Mutating a nanobody against the 4-fold beta flower protein

The target was the 4-fold beta flower protein from the Burkholderia cepacia complex.

Target sequence: MLALYQKNGAVYAWLDETSGRILDLRGKNLAFVDGDSVYGWNGRHIGWWQDGHIRDQNGAVAMFTDAASNLGVVAPVKAVRPVQPIKSIAPIRPVKSVKPIRPVRQLSWAAKMPF

Starting nanobody, numbered sequentially along the chain: QVQLVESGGGLVQAGGSLRLSCAASGLTSRNYGFGWFRQAPGKEREFVAAINFLGLPKYADSVKGRFTISRDNSKNTQYLQMNSLKPEDTAVYYCAANKYTISTSASEVEYWGQGTQVTVSS

Structure prediction before any mutation:
Amino acid sequence: MLALYQKNGAVYAWLDETSGRILDLRGKNLAFVDGDSVYGWNGRHIGWWQDGHIRDQNGAVAMFTDAASNLGVVAPVKAVRPVQPIKSIAPIRPVKSVKPIRPVRQLSWAAKMPF
Amino acid sequence: QVQLVESGGGLVQAGGSLRLSCAASGLTSRNYGFGWFRQAPGKEREFVAAINFLGLPKYADSVKGRFTISRDNSKNTQYLQMNSLKPEDTAVYYCAANKYTISTSASEVEYWGQGTQVTVSS
């Protein structure tokens, strides 16, 4: 799985490339990726996948992978990765909310995590 | 019905370039990984390059630095730019698609194209 690093350089979550899921450090289902969008398991649109990183609904950087580019912010020194968790069973994907208009990219970090 | 159609193959001199295209239909390409495998006469089909649904590329060691895979989801098309071609790159190139991510193992590929011939002369 890919590590999703936060502003302080710690791993916040794991991105499972084989199922498109985002998992917490305990392997619990947080969100999923569908194209350029990140959804919660309640079907709400909660973020944007772009250029190896995730942006919030304001267009600010929430978290990033080792493959990230075009952040527009200074990336932190990455912390040591925790041990990858045992993945929880994948839920059935919900009916997704209507996708909003993509926000203008901000050159800032998100004020809070979108999930 | 999923269909993958390759184009851009042909004959090229060593050191030359070719760009392969693979147009997909019958799938939502944004949720698919795409890739290329190749098969030379007398050899097994081997992994060349892949780009997953997140837009992250992966390459065989033999092509790193020479080949670039990309995708255009608005056109349901993926591309393989092949530079600095060598005679050992001569093969039939097959487009591949899987949901999310392509394995380097040909046996795990869900969908195949018909193949396009690439011939590199010395």

All structures and binding effects described here were computed rather than measured.

Variant 1. With N31G in the binder's CDR1 loop, predicted binding deteriorated relative to the starting design, which remained the incumbent. Asn31 had formed a hydrogen bond with target Asp34, whereas glycine made no stable contact. Binder Thr101 also lost its hydrogen bond to the backbone of target Glu17, and the two losses probably explained the decline.

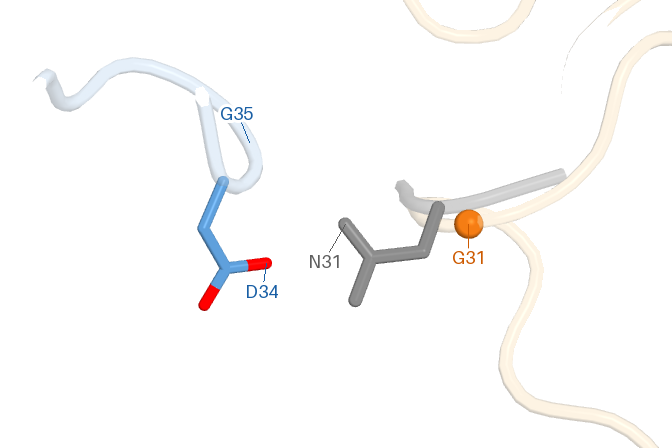
N31G beside target Asp34 and Gly35, with the old side chain in gray, the new residue in orange and the target in blue. Only one of the repeated predictions is pictured each time, with dashes for its possible hydrogen bonds; a bond that most other predictions lack is treated as absent in the text.

Variant 2. R30Y in CDR1, together with L54P and L56I in CDR2, favored binding in the prediction, and all three were carried forward. Arg30 had rested against target Gly35, while Tyr30 lay against target Asp36 and Gln50 and made a backbone hydrogen bond to Trp49. Pro54 kept leucine's packing against target Trp49 and added Leu2, but gave up Leu15, Val33 and a backbone hydrogen bond to Trp49. Ile56 settled onto target Leu2 and Ala67, which leucine had only grazed. Elsewhere, binder Asn31 gained contact with target Gly35, and binder Phe53 with target Leu15 and Trp49. Better nonpolar packing may have helped, although no single mutation could be credited.

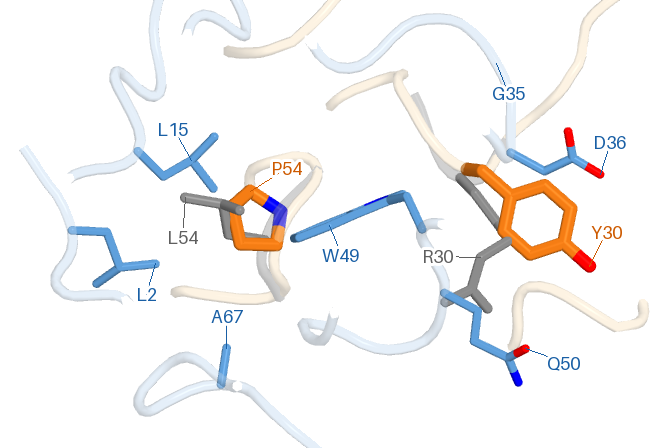
L54P and R30Y near target Leu2, Asp36, Trp49 and Gln50, with the old binder laid onto the new pose.

Variant 3. Y100T was made in CDR3, and predicted affinity worsened sharply. Tyr100 had covered target Thr18, Ser19 and Gly20 while hydrogen bonding to Arg93 and the backbone of Val33. With threonine, the binder could not be placed reliably. Threonine retained a hydroxyl group but presumably lacked the reach and broad surface of the ring.

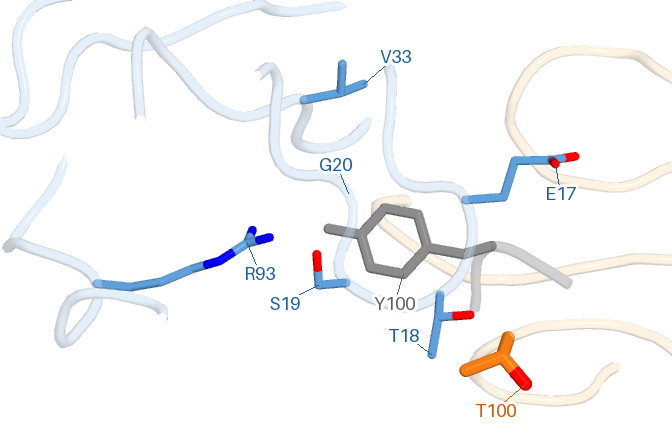
Y100T among target Thr18, Ser19, Gly20, Val33 and Arg93.

Variant 4. With Y30I in CDR1, modelled binding fell below that of the incumbent. Isoleucine touched target Gly35, Asp36 and Trp49, but lost tyrosine's contact with Gln50 and the backbone hydrogen bond to Trp49. A side chain that branched so close to the main chain may have made that bond harder to form.

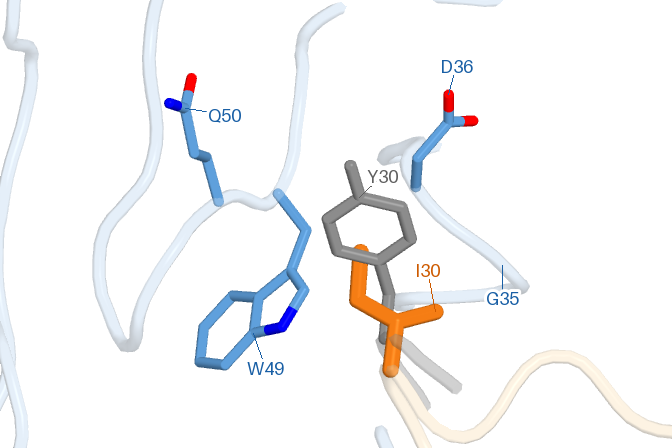
Y30I beside target Gly35, Asp36, Trp49 and Gln50.

Variant 5. Y30D, at the same position, favored predicted binding and gave the new incumbent. Aspartate let go of target Gln50 but kept both the contact with Asp36 and the backbone hydrogen bond to Trp49, suggesting that the ring was dispensable. The contacts did not explain the gain, particularly as two neighboring aspartates would ordinarily repel.

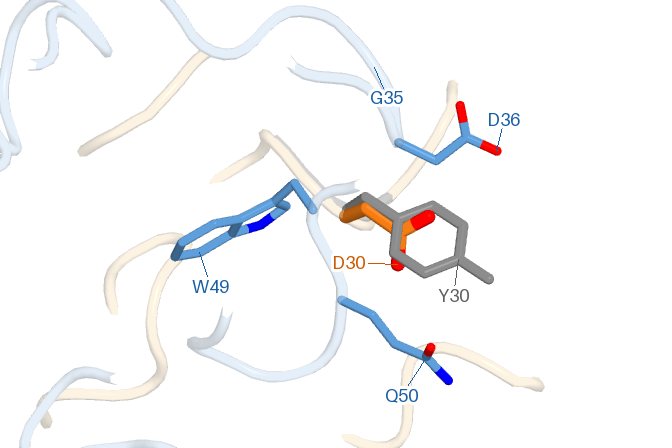
Y30D beside target Gly35, Asp36, Trp49 and Gln50.

Variant 6. T28R in CDR1 was combined with F53P and G55K in CDR2, and computed affinity dropped steeply. In the incumbent, Thr28 had touched target Gly35, Gly55 had brushed target Ala67, and Phe53 had nestled among target Leu15, Glu17, Gly20, Val33 and Trp49. No dependable complex emerged for the variant. Losing the phenyl ring was a plausible cause, but could not be separated from adding two long, positive side chains.

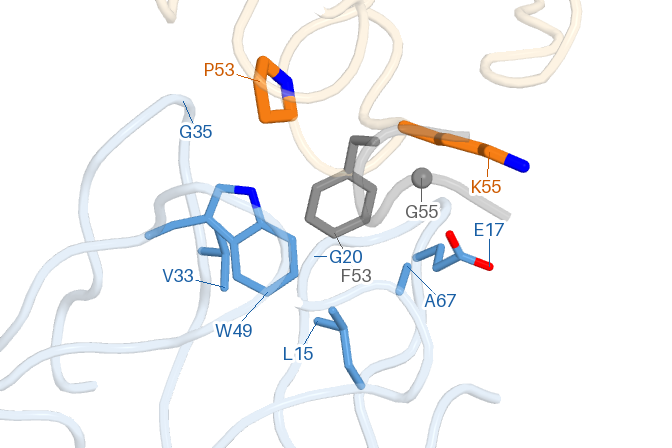
F53P and G55K near target Leu15, Val33, Trp49 and Ala67.

Variant 7. With Y100K in CDR3, expected binding deteriorated greatly, and the binder's position became uncertain. Lysine had length, but no flat ring to lay across target Thr18, Ser19 and Gly20. It may also have brought a positive charge near target Arg93, where tyrosine had made a hydrogen bond.

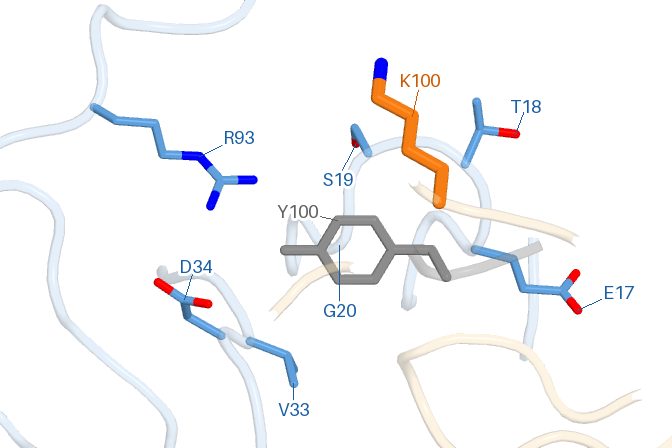
Y100K among target Thr18, Ser19, Val33, Asp34 and Arg93.

Variant 8. P54H in CDR2 strongly disfavored binding in the model, leaving no trustworthy bound arrangement. Proline had fitted against target Leu2 and Trp49 while restricting the loop's backbone. The larger, more polar histidine probably suited this nonpolar patch less well.

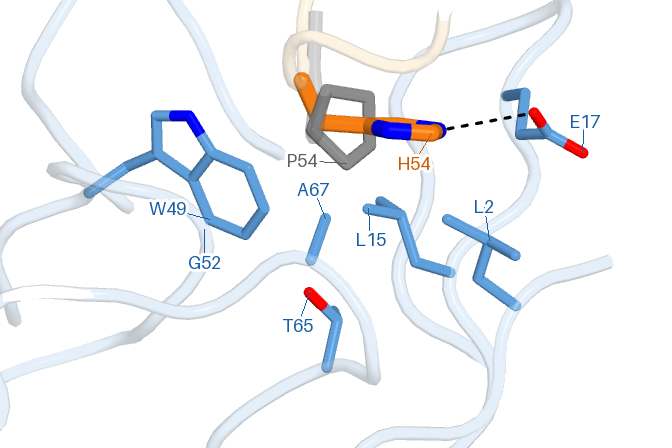
P54H near target Leu2, Leu15 and Trp49.

Variant 9. F53I and I56Y in CDR2 were joined by Y100R in CDR3, and predicted affinity worsened severely. These mutations removed the ring lying against target Leu15, Val33 and Trp49, enlarged the side chain facing target Leu2 and Ala67, and replaced the tyrosine bonded to target Arg93. The resulting complex was too uncertain to interpret, and any of the three could have contributed.

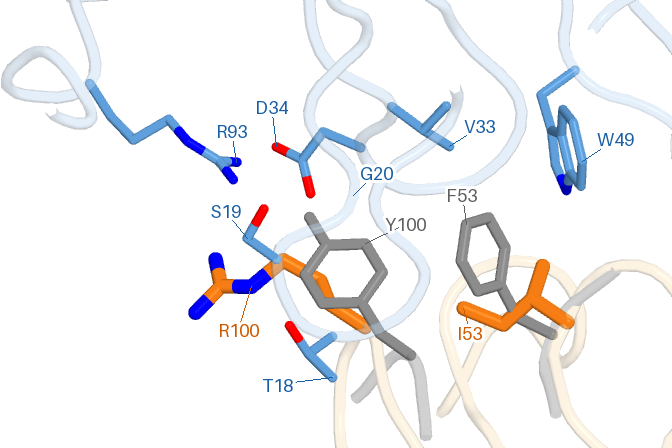
Y100R and F53I near target Ser19, Val33, Trp49 and Arg93, with the variant laid onto the earlier pose.

Variant 10. With Y100D in CDR3, computed binding fell far below that of the incumbent. Aspartate might in principle have paired with target Arg93, but no convincing placement appeared. Like threonine and lysine, it probably could not reproduce tyrosine's combination of broad packing and hydrogen bonds.

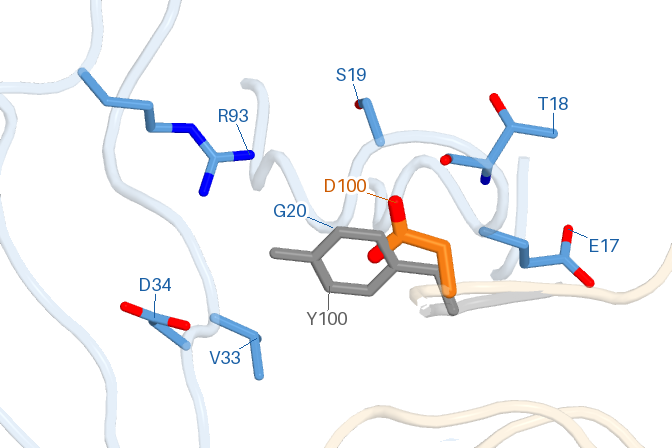
Y100D near target Thr18, Ser19, Val33 and Arg93, with the variant laid onto the earlier pose.

Variant 11. N31R in CDR1 heavily disfavored predicted binding. Asn31 had sat against target Gly35, and with arginine the binder had no well-defined position. Because a target glycine offered little besides backbone, there may have been too little room for so long a side chain, despite the acidic target Asp34 nearby.

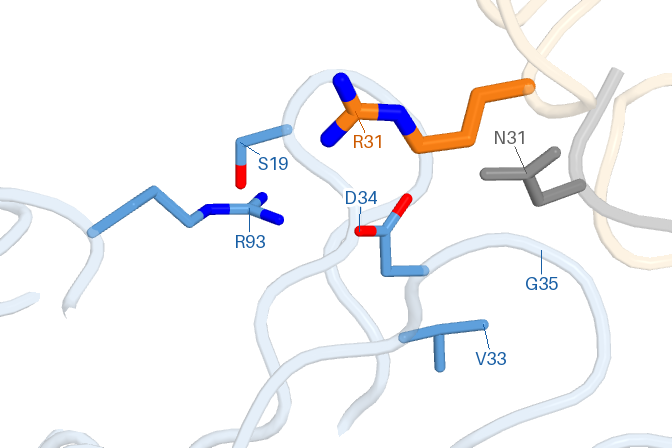
N31R near target Val33, Asp34, Gly35 and Arg93.

Variant 12. K99V was made in CDR3, and modelled affinity became much worse. Lys99 had formed a salt bridge with target Asp34, whereas the short, uncharged valine found no lasting partner. Loss of that charge pair was the simplest explanation.

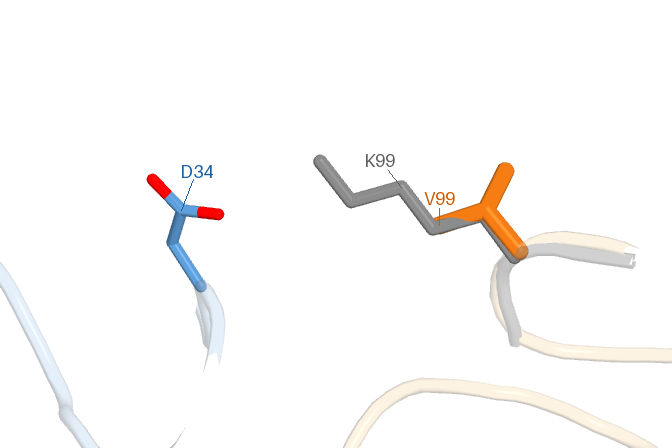
K99V beside target Asp34.

Variant 13. With D30S in CDR1, P54L in CDR2 and T101K in CDR3, predicted binding deteriorated sharply. Ser30 only skimmed target Asp34 and Gly35, losing the Asp36 contact and the backbone hydrogen bond to Trp49. Leu54 kept target Trp49 but exchanged Leu2 for Leu15. Lys101 leaned on target Glu17 without threonine's hydrogen bond to its backbone. Binder Thr28 and Asn31 also left target Gly35, and binder Phe53 left target Leu15. The whole interface appeared to loosen, and no one mutation could be blamed.

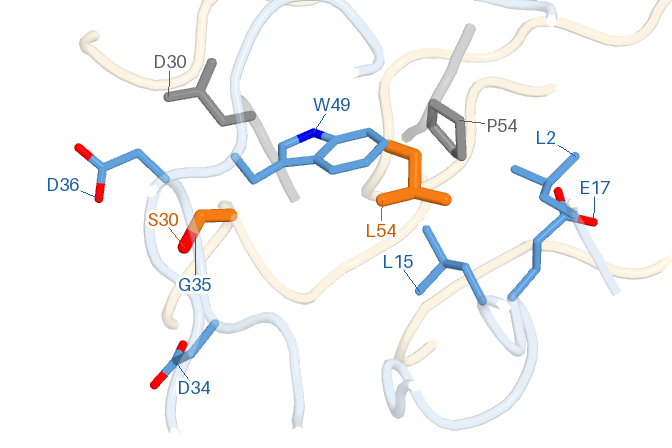
P54L and D30S near target Leu2, Leu15, Gly35, Asp36 and Trp49.

Variant 14. F53N in CDR2 greatly disfavored computed binding, and no reliable complex was obtained. A small polar amide was probably a poor substitute for the ring that had spanned target Leu15, Val33 and Trp49. Unlike variants 6 and 9, this one isolated position 53 and supported its importance directly.

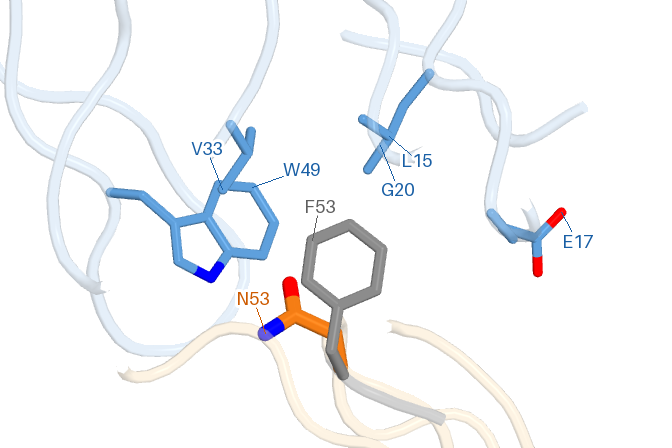
F53N among target Leu15, Glu17, Gly20, Val33 and Trp49, with the variant laid onto the earlier pose.

Variant 15. P54K was made in CDR2, and expected affinity worsened drastically. Proline's fit against target Leu2 and Trp49 gave way to an unresolved binding mode. Together with the histidine result, this suggested that the site tolerated large polar or charged side chains poorly.

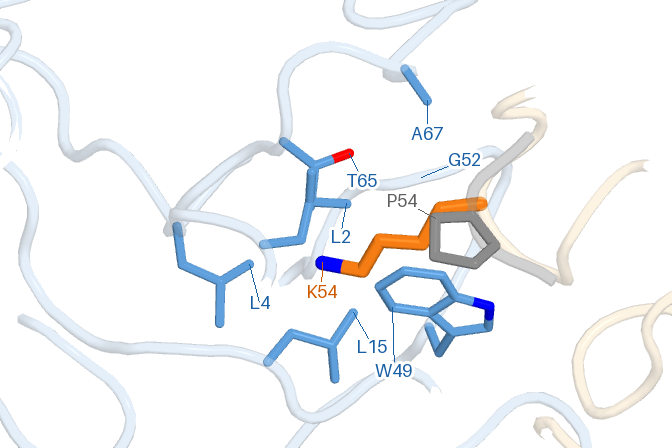
P54K near target Leu2, Leu4, Leu15 and Trp49, with the variant laid onto the earlier pose.

Variant 16. With N31G in CDR1, now made on the current incumbent, predicted binding improved and the mutation was kept. Asparagine's packing against target Gly35 became a hydrogen bond between the two backbones. Binder Thr28 gained contact with target Asp36, and binder framework residue Asn73 hydrogen bonded to target Asp51, although binder Asp30 also came close to that negative charge. In variant 1, the same mutation had cost a hydrogen bond to target Asp34. Here Asn31 no longer made that bond, so there was probably less to lose, and glycine may have let the loop approach more closely.

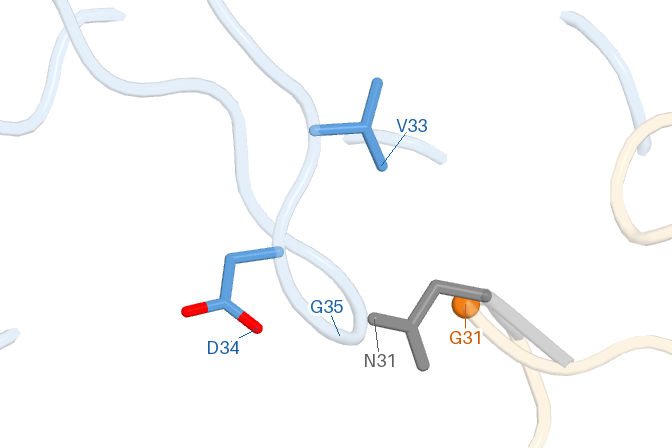
N31G beside target Val33, Asp34 and Gly35.

Variant 16 was the best design overall. It carried R30D, N31G, L54P and L56I, and was predicted to bind far better than the starting nanobody.

Final sequence: QVQLVESGGGLVQAGGSLRLSCAASGLTSDGYGFGWFRQAPGKEREFVAAINFPGIPKYADSVKGRFTISRDNSKNTQYLQMNSLKPEDTAVYYCAANKYTISTSASEVEYWGQGTQVTVSS

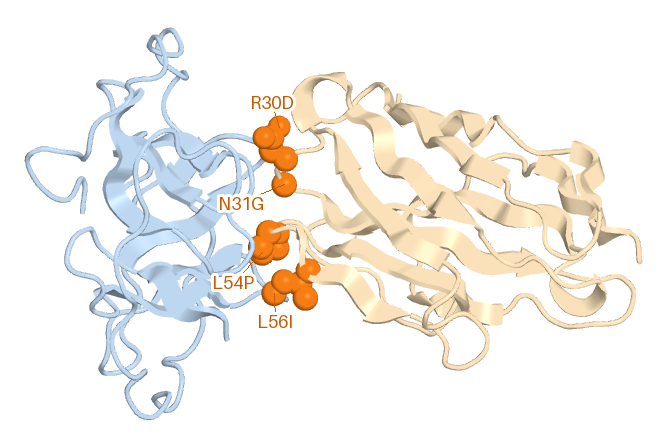
The final complex, with the target in pale blue, the binder in pale orange and the side chains that differ from the start as orange spheres.

Against this target, the predictions favored two aromatic anchors and a charge pair. Binder Phe53 lay against target Leu15, Val33 and Trp49, binder Tyr100 covered target Thr18 to Gly20 while bonding to Val33 and Arg93, and binder Lys99 paired with target Asp34. Binder Asn52 and Thr101 added hydrogen bonds to target Glu17, though neither was tested alone.

Around these anchors, the favored designs had nonpolar Pro54 and Ile56 facing target Leu2, and small CDR1 residues that made backbone hydrogen bonds: Asp30 to target Trp49 and Gly31 to target Gly35. Glycine helped only after the other mutations were in place. The predictions argued against removing either aromatic ring, breaking the salt bridge, placing arginine at binder position 31, or putting a large polar side chain at binder position 54.